# Designing a nanobody against an actinomycete polyketide cyclase family protein

The target is a protein from Actinomycetes annotated as "polyketide cyclase / dehydrase and lipid transport". The sequence used here may be one domain of it.

Target sequence: MERPPWVRSVSPPRRVWVQVRRLLRPGVDDYGPRNSAALRVEPEVPGMLHEWIQREEGGWLGMVTVQLVSADEQWSLTVTIPVPAHLIRRRGMTRRDRLRDERRTHG

The binder is a nanobody (VHH), with this starting sequence: QLQLVESGGGLVQAGGSLRLSCTASGSVAVQGWFRQGPGKEREFVAYIPIDIGTTYYADSVKGRFTISRDNAKNTLYLQMNSLKSEDTAVYYCAAWFFYGGDLLQVWGKGTRVTVSS

Residues are numbered sequentially along each chain, not by an antibody scheme. The site on the target consists of strand residues V7, S9, R15, P46, G47, M48, H50, E51, T65 to Q67 and T78 to T80, together with loop residues R3 and V10 to P13.

At the start, binder F34, F44 and Y47 meet the target's V10 to P13 loop, while binder V30, W96 and L103 gather around target M48. Binder Y47, P49 and Y56 contact target H50, and binder D51 and I52 meet target T80. All structures and outcomes here come from a computational model, so they are plausible predictions that no experiment has checked.

1. A29G is predicted to weaken binding greatly relative to the starting design. Binder A29 only grazes target T65 and T78, yet with glycine the nanobody cannot be placed reliably. Such light contacts hardly explain the loss, though glycine may make the binder's loop too flexible.

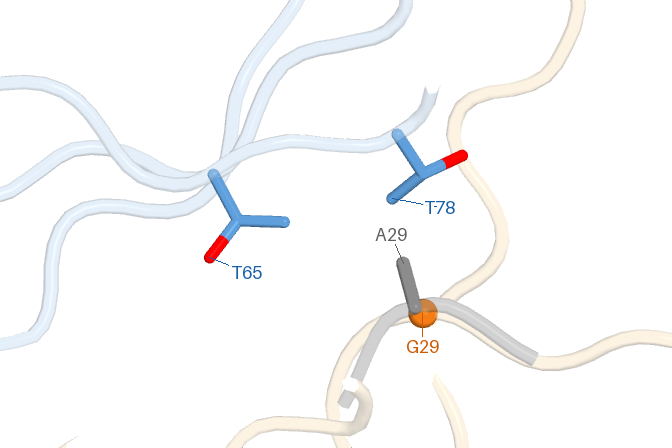
A29G near target T65 and T78, with the old side chain in gray, the new one in orange and target residues in blue. The close-ups each come from a single predicted structure, whose polar contacts are dashed; the text follows the consensus of the predictions, so the two can differ.

2. P49K underperforms the starting design in silico by a wide margin. Binder P49 rests against target H50, whereas the lysine design has no dependable bound arrangement. A long, charged side chain may be hard to fit where a compact, nonpolar one sits.

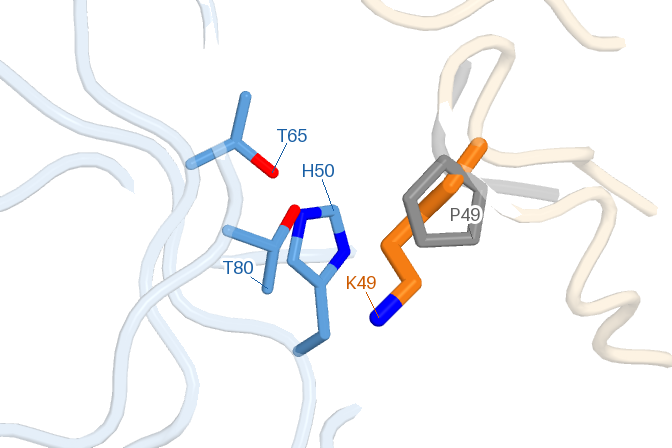
P49K with target H50, T65 and T80.

3. I50A is expected to hurt badly. Binder I50 makes only marginal contact with target T78, and with alanine the binding geometry becomes uncertain. The isoleucine may matter mainly by supporting the nanobody's own structure, next to its contact residues D51 and I52.

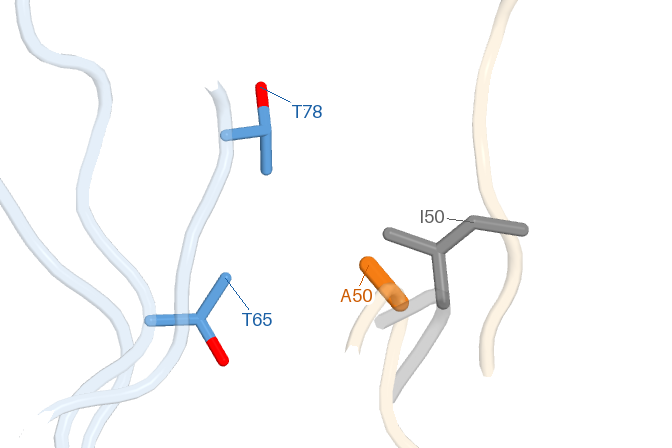
I50A beside target T65 and T78.

4. D102E is predicted to diminish binding sharply. Binder D102 just brushes target P46, and glutamate keeps the charge while adding a single methylene group. Even so, no convincing complex emerges, a result the contacts do not explain.

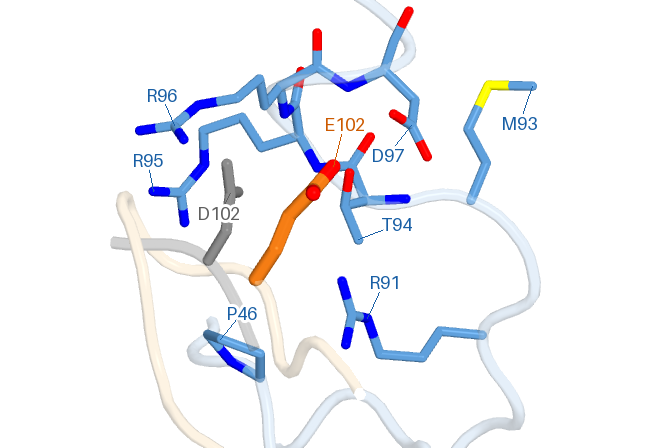
D102E with target P46, R91 and M93 to D97.

5. F98V underperforms in silico. The ring of binder F98 lies against target P46, V66 and Q67, while the valine design has no trustworthy placement. Valine is also hydrophobic, but it is probably too short to span this patch.

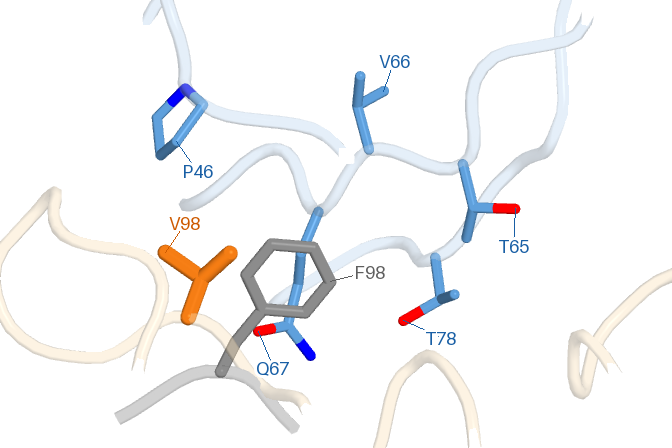
F98V among target P46, T65, V66, Q67 and T78.

6. I52Q is predicted to weaken binding severely. Binder I52 sits against target T80, and with glutamine it is unclear how the nanobody docks. A branched hydrocarbon may suit the threonine's methyl group better than a flexible amide does. The starting sequence remains the best design so far.

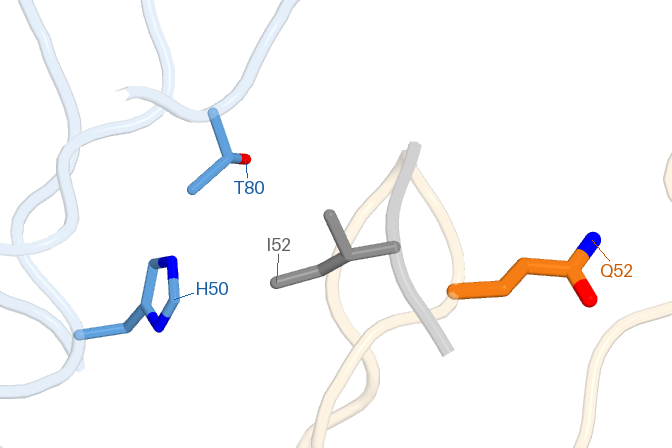
I52Q near target H50 and T80.

7. T54R outperforms the starting design in silico. Binder T54 scarcely reaches target R3 and E51, but the longer arginine lies against E51 and forms a salt bridge with it. It also brings a positive charge close to target R3, a repulsion that the new pairing apparently outweighs. T54R is carried forward.

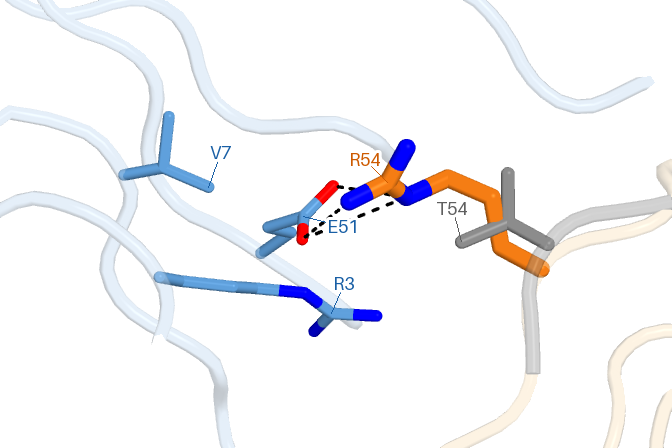
T54R with target R3, V7 and E51.

8. Y56N is expected to hurt relative to the T54R design. Binder Y56 covers target S9, H50 and E51, whereas asparagine offers only a hydrogen bond to target S11. Binder Y47 also loses its contact with that serine. The small polar side chain seems a poor replacement for a broad aromatic surface, and the tyrosine stays.

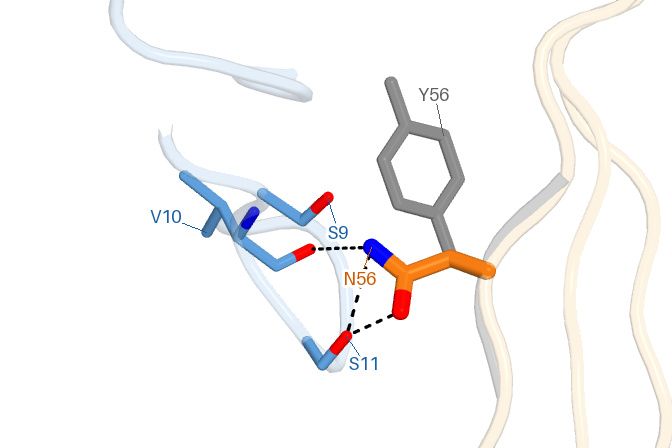
Y56N beside target S9, V10 and S11.

9. W96Q is predicted to diminish binding greatly. Binder W96 presses against target P13 and M48, both good nonpolar partners for an indole ring. The glutamine design yields no reliable complex, plausibly because a smaller, polar side chain cannot cover that surface.

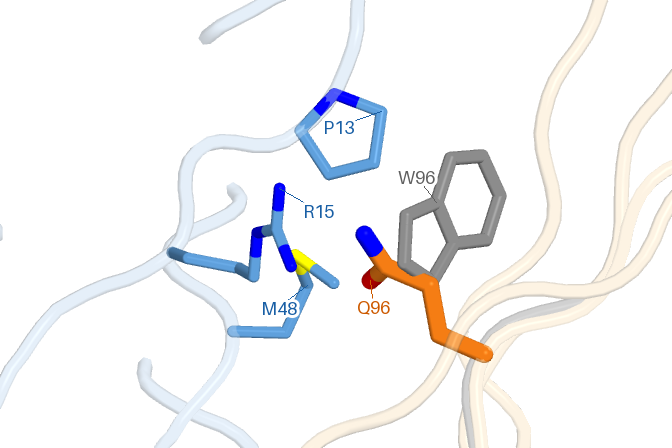
W96Q with target P13, R15 and M48.

10. Q105E is predicted to strengthen binding. Binder Q105 has no consistent partner on the target, while glutamate forms a salt bridge with target R15. The substitution adds a complementary charge with almost no change in size, which probably accounts for the gain. The best design so far is now T54R+Q105E.

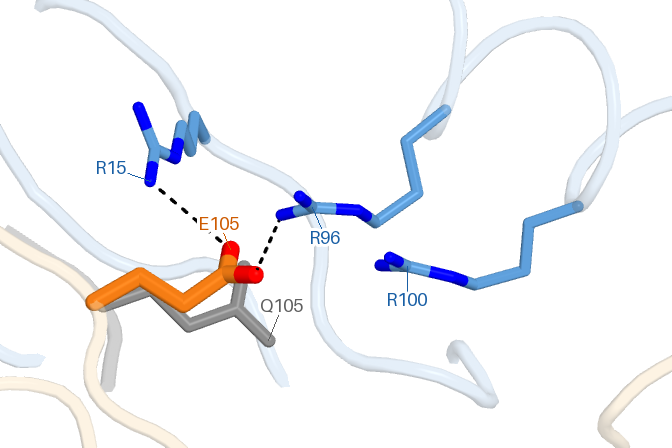
Q105E near target R15, R96 and R100.

11. W96V heavily underperforms the best design so far in silico. Valine keeps the tryptophan's contact with target M48 but not with P13. Binder V30 now reaches target P13, and binder S27 hydrogen-bonds to target Q67, but binder Y56 and F98 lose their packing against target E51 and P46, respectively. Hydrophobic character without the ring's bulk appears insufficient.

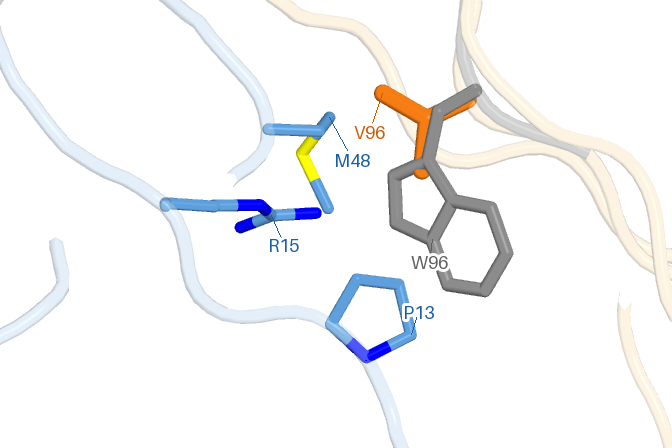
W96V with target P13, R15 and M48.

12. W96D is expected to hurt severely. Aspartate still touches target M48 and forms a salt bridge with the target's own R96, but it gives up target P13, and the nanobody shifts. Binder F44 leaves target S11, binder Y47 loses its hydrogen bond to the backbone of target H50, and binder Y56 no longer rests on target E51. The new ion pair seems unable to repay that wider disruption.

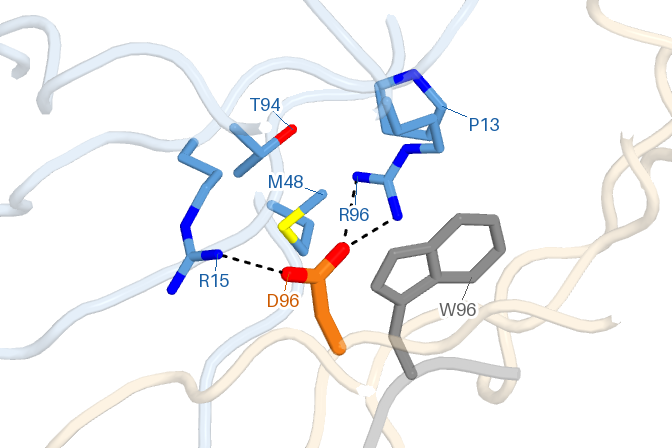
W96D among target P13, R15, M48, T94 and R96.

13. W96E is predicted to weaken binding, though less than the earlier replacements of this tryptophan. Glutamate loses target P13, but lies against target R15, M48 and R96 and forms salt bridges with both arginines, which may soften the loss. Binder V30 gains contact with target P13, and binder F34 with target R96. However, binder F98 loses target P46, and binder E105 loses its bridge to target R15, suggesting that the two glutamates compete. The tryptophan is retained.

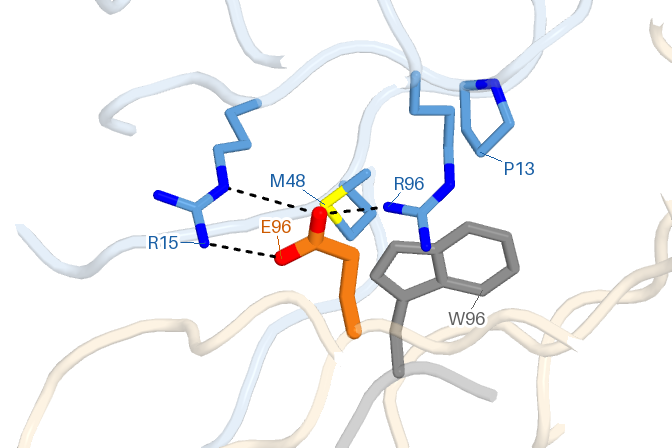
W96E with target P13, R15, M48 and R96.

14. E105F underperforms T54R+Q105E in silico. The salt bridge to target R15 gives way to contact with target D101 and a backbone hydrogen bond to target R100, while binder F98 loses touch with target T78. As with the comparison to glutamine, a negative charge seems the better choice here, so E105 stays.

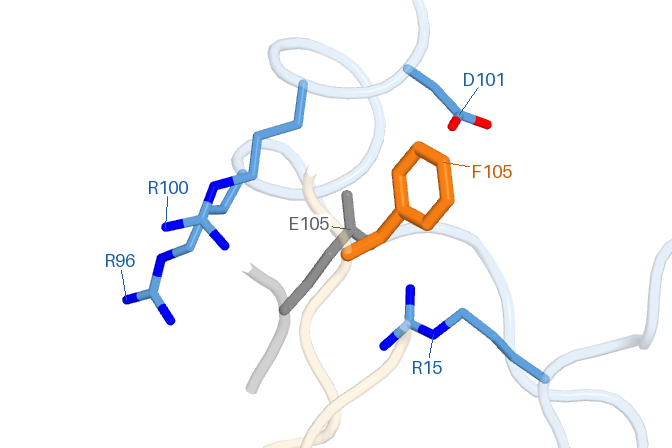
E105F near target R15, R96, R100 and D101.

15. Y47L is predicted to diminish binding. Binder Y47 hydrogen-bonds to the backbone of target V10 and H50 and lies against S11, P12, P13 and H50. Leucine keeps only the packing against P13 and H50, and a new contact between binder V30 and target T65 does not make up the difference. Tyrosine probably fits because it combines a wide ring with a hydrogen-bonding hydroxyl.

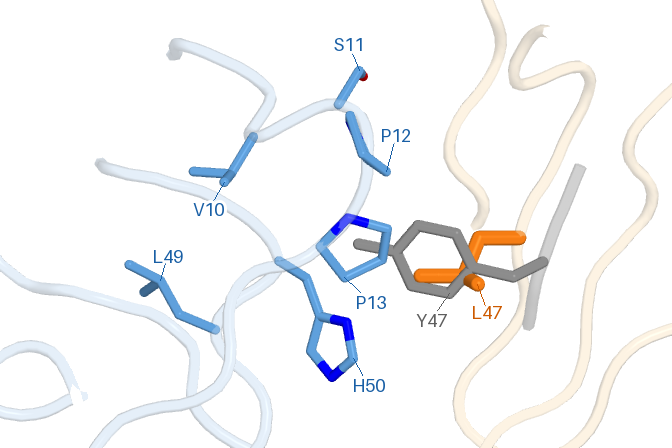
Y47L with target V10 to P13, L49 and H50.

16. P49V is predicted to boost binding over the best design so far. Like proline, valine rests against target H50. Elsewhere, binder R54 gains packing against target R3, while binder D51 loses its packing against target T80 but still hydrogen-bonds to it. These small changes do not clearly explain the gain. Unlike lysine, valine remains compact and nonpolar, and it may suit the binder's strand better than proline does. P49V is kept.

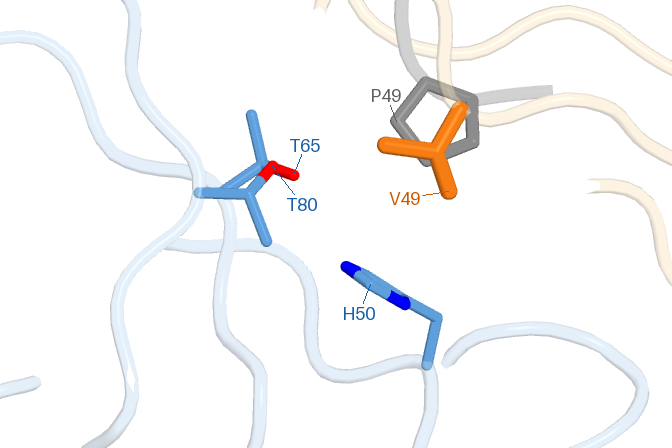
P49V beside target H50, T65 and T80.

The best design overall is P49V+T54R+Q105E, which far outperforms the starting design in silico and has a confidently predicted interface.

Final sequence: QLQLVESGGGLVQAGGSLRLSCTASGSVAVQGWFRQGPGKEREFVAYIVIDIGRTYYADSVKGRFTISRDNAKNTLYLQMNSLKSEDTAVYYCAAWFFYGGDLLEVWGKGTRVTVSS

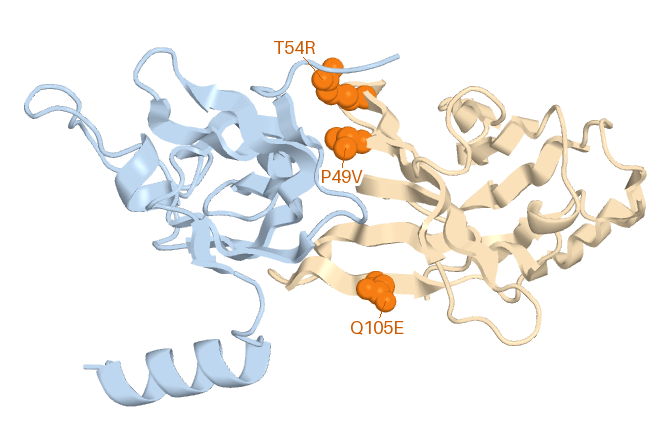
The whole final complex, with the target in pale blue, the binder in pale orange and the side chains that differ from the start as orange spheres.

Against this target, the predictions favor an interface carried by large aromatic side chains. Binder Y47 joins the target's V10 to P13 loop to H50, and binder Y56 covers target S9, H50 and E51. Binder W96 spans target P13 and M48, while binder F98 lies across the strands around target V66 and Q67. Every smaller replacement tried at these positions is expected to hurt, even when it adds hydrogen bonds or salt bridges.

Around that core, the predictions favor a compact nonpolar residue, preferably valine, at binder position 49, and the isoleucines at 50 and 52. They also favor complementary charges where the binder originally makes little contact: arginine at 54 for target E51, and glutamate at 105 near target R15. The latter salt bridge is less certain, since it is not among the final model's contacts. Besides shrinking the aromatics, the changes to avoid are lysine at 49, glycine at 29, alanine at 50, glutamine at 52 and glutamate at 102. As binder A29, I50 and D102 show, a residue that hardly contacts the target can still matter greatly to predicted binding.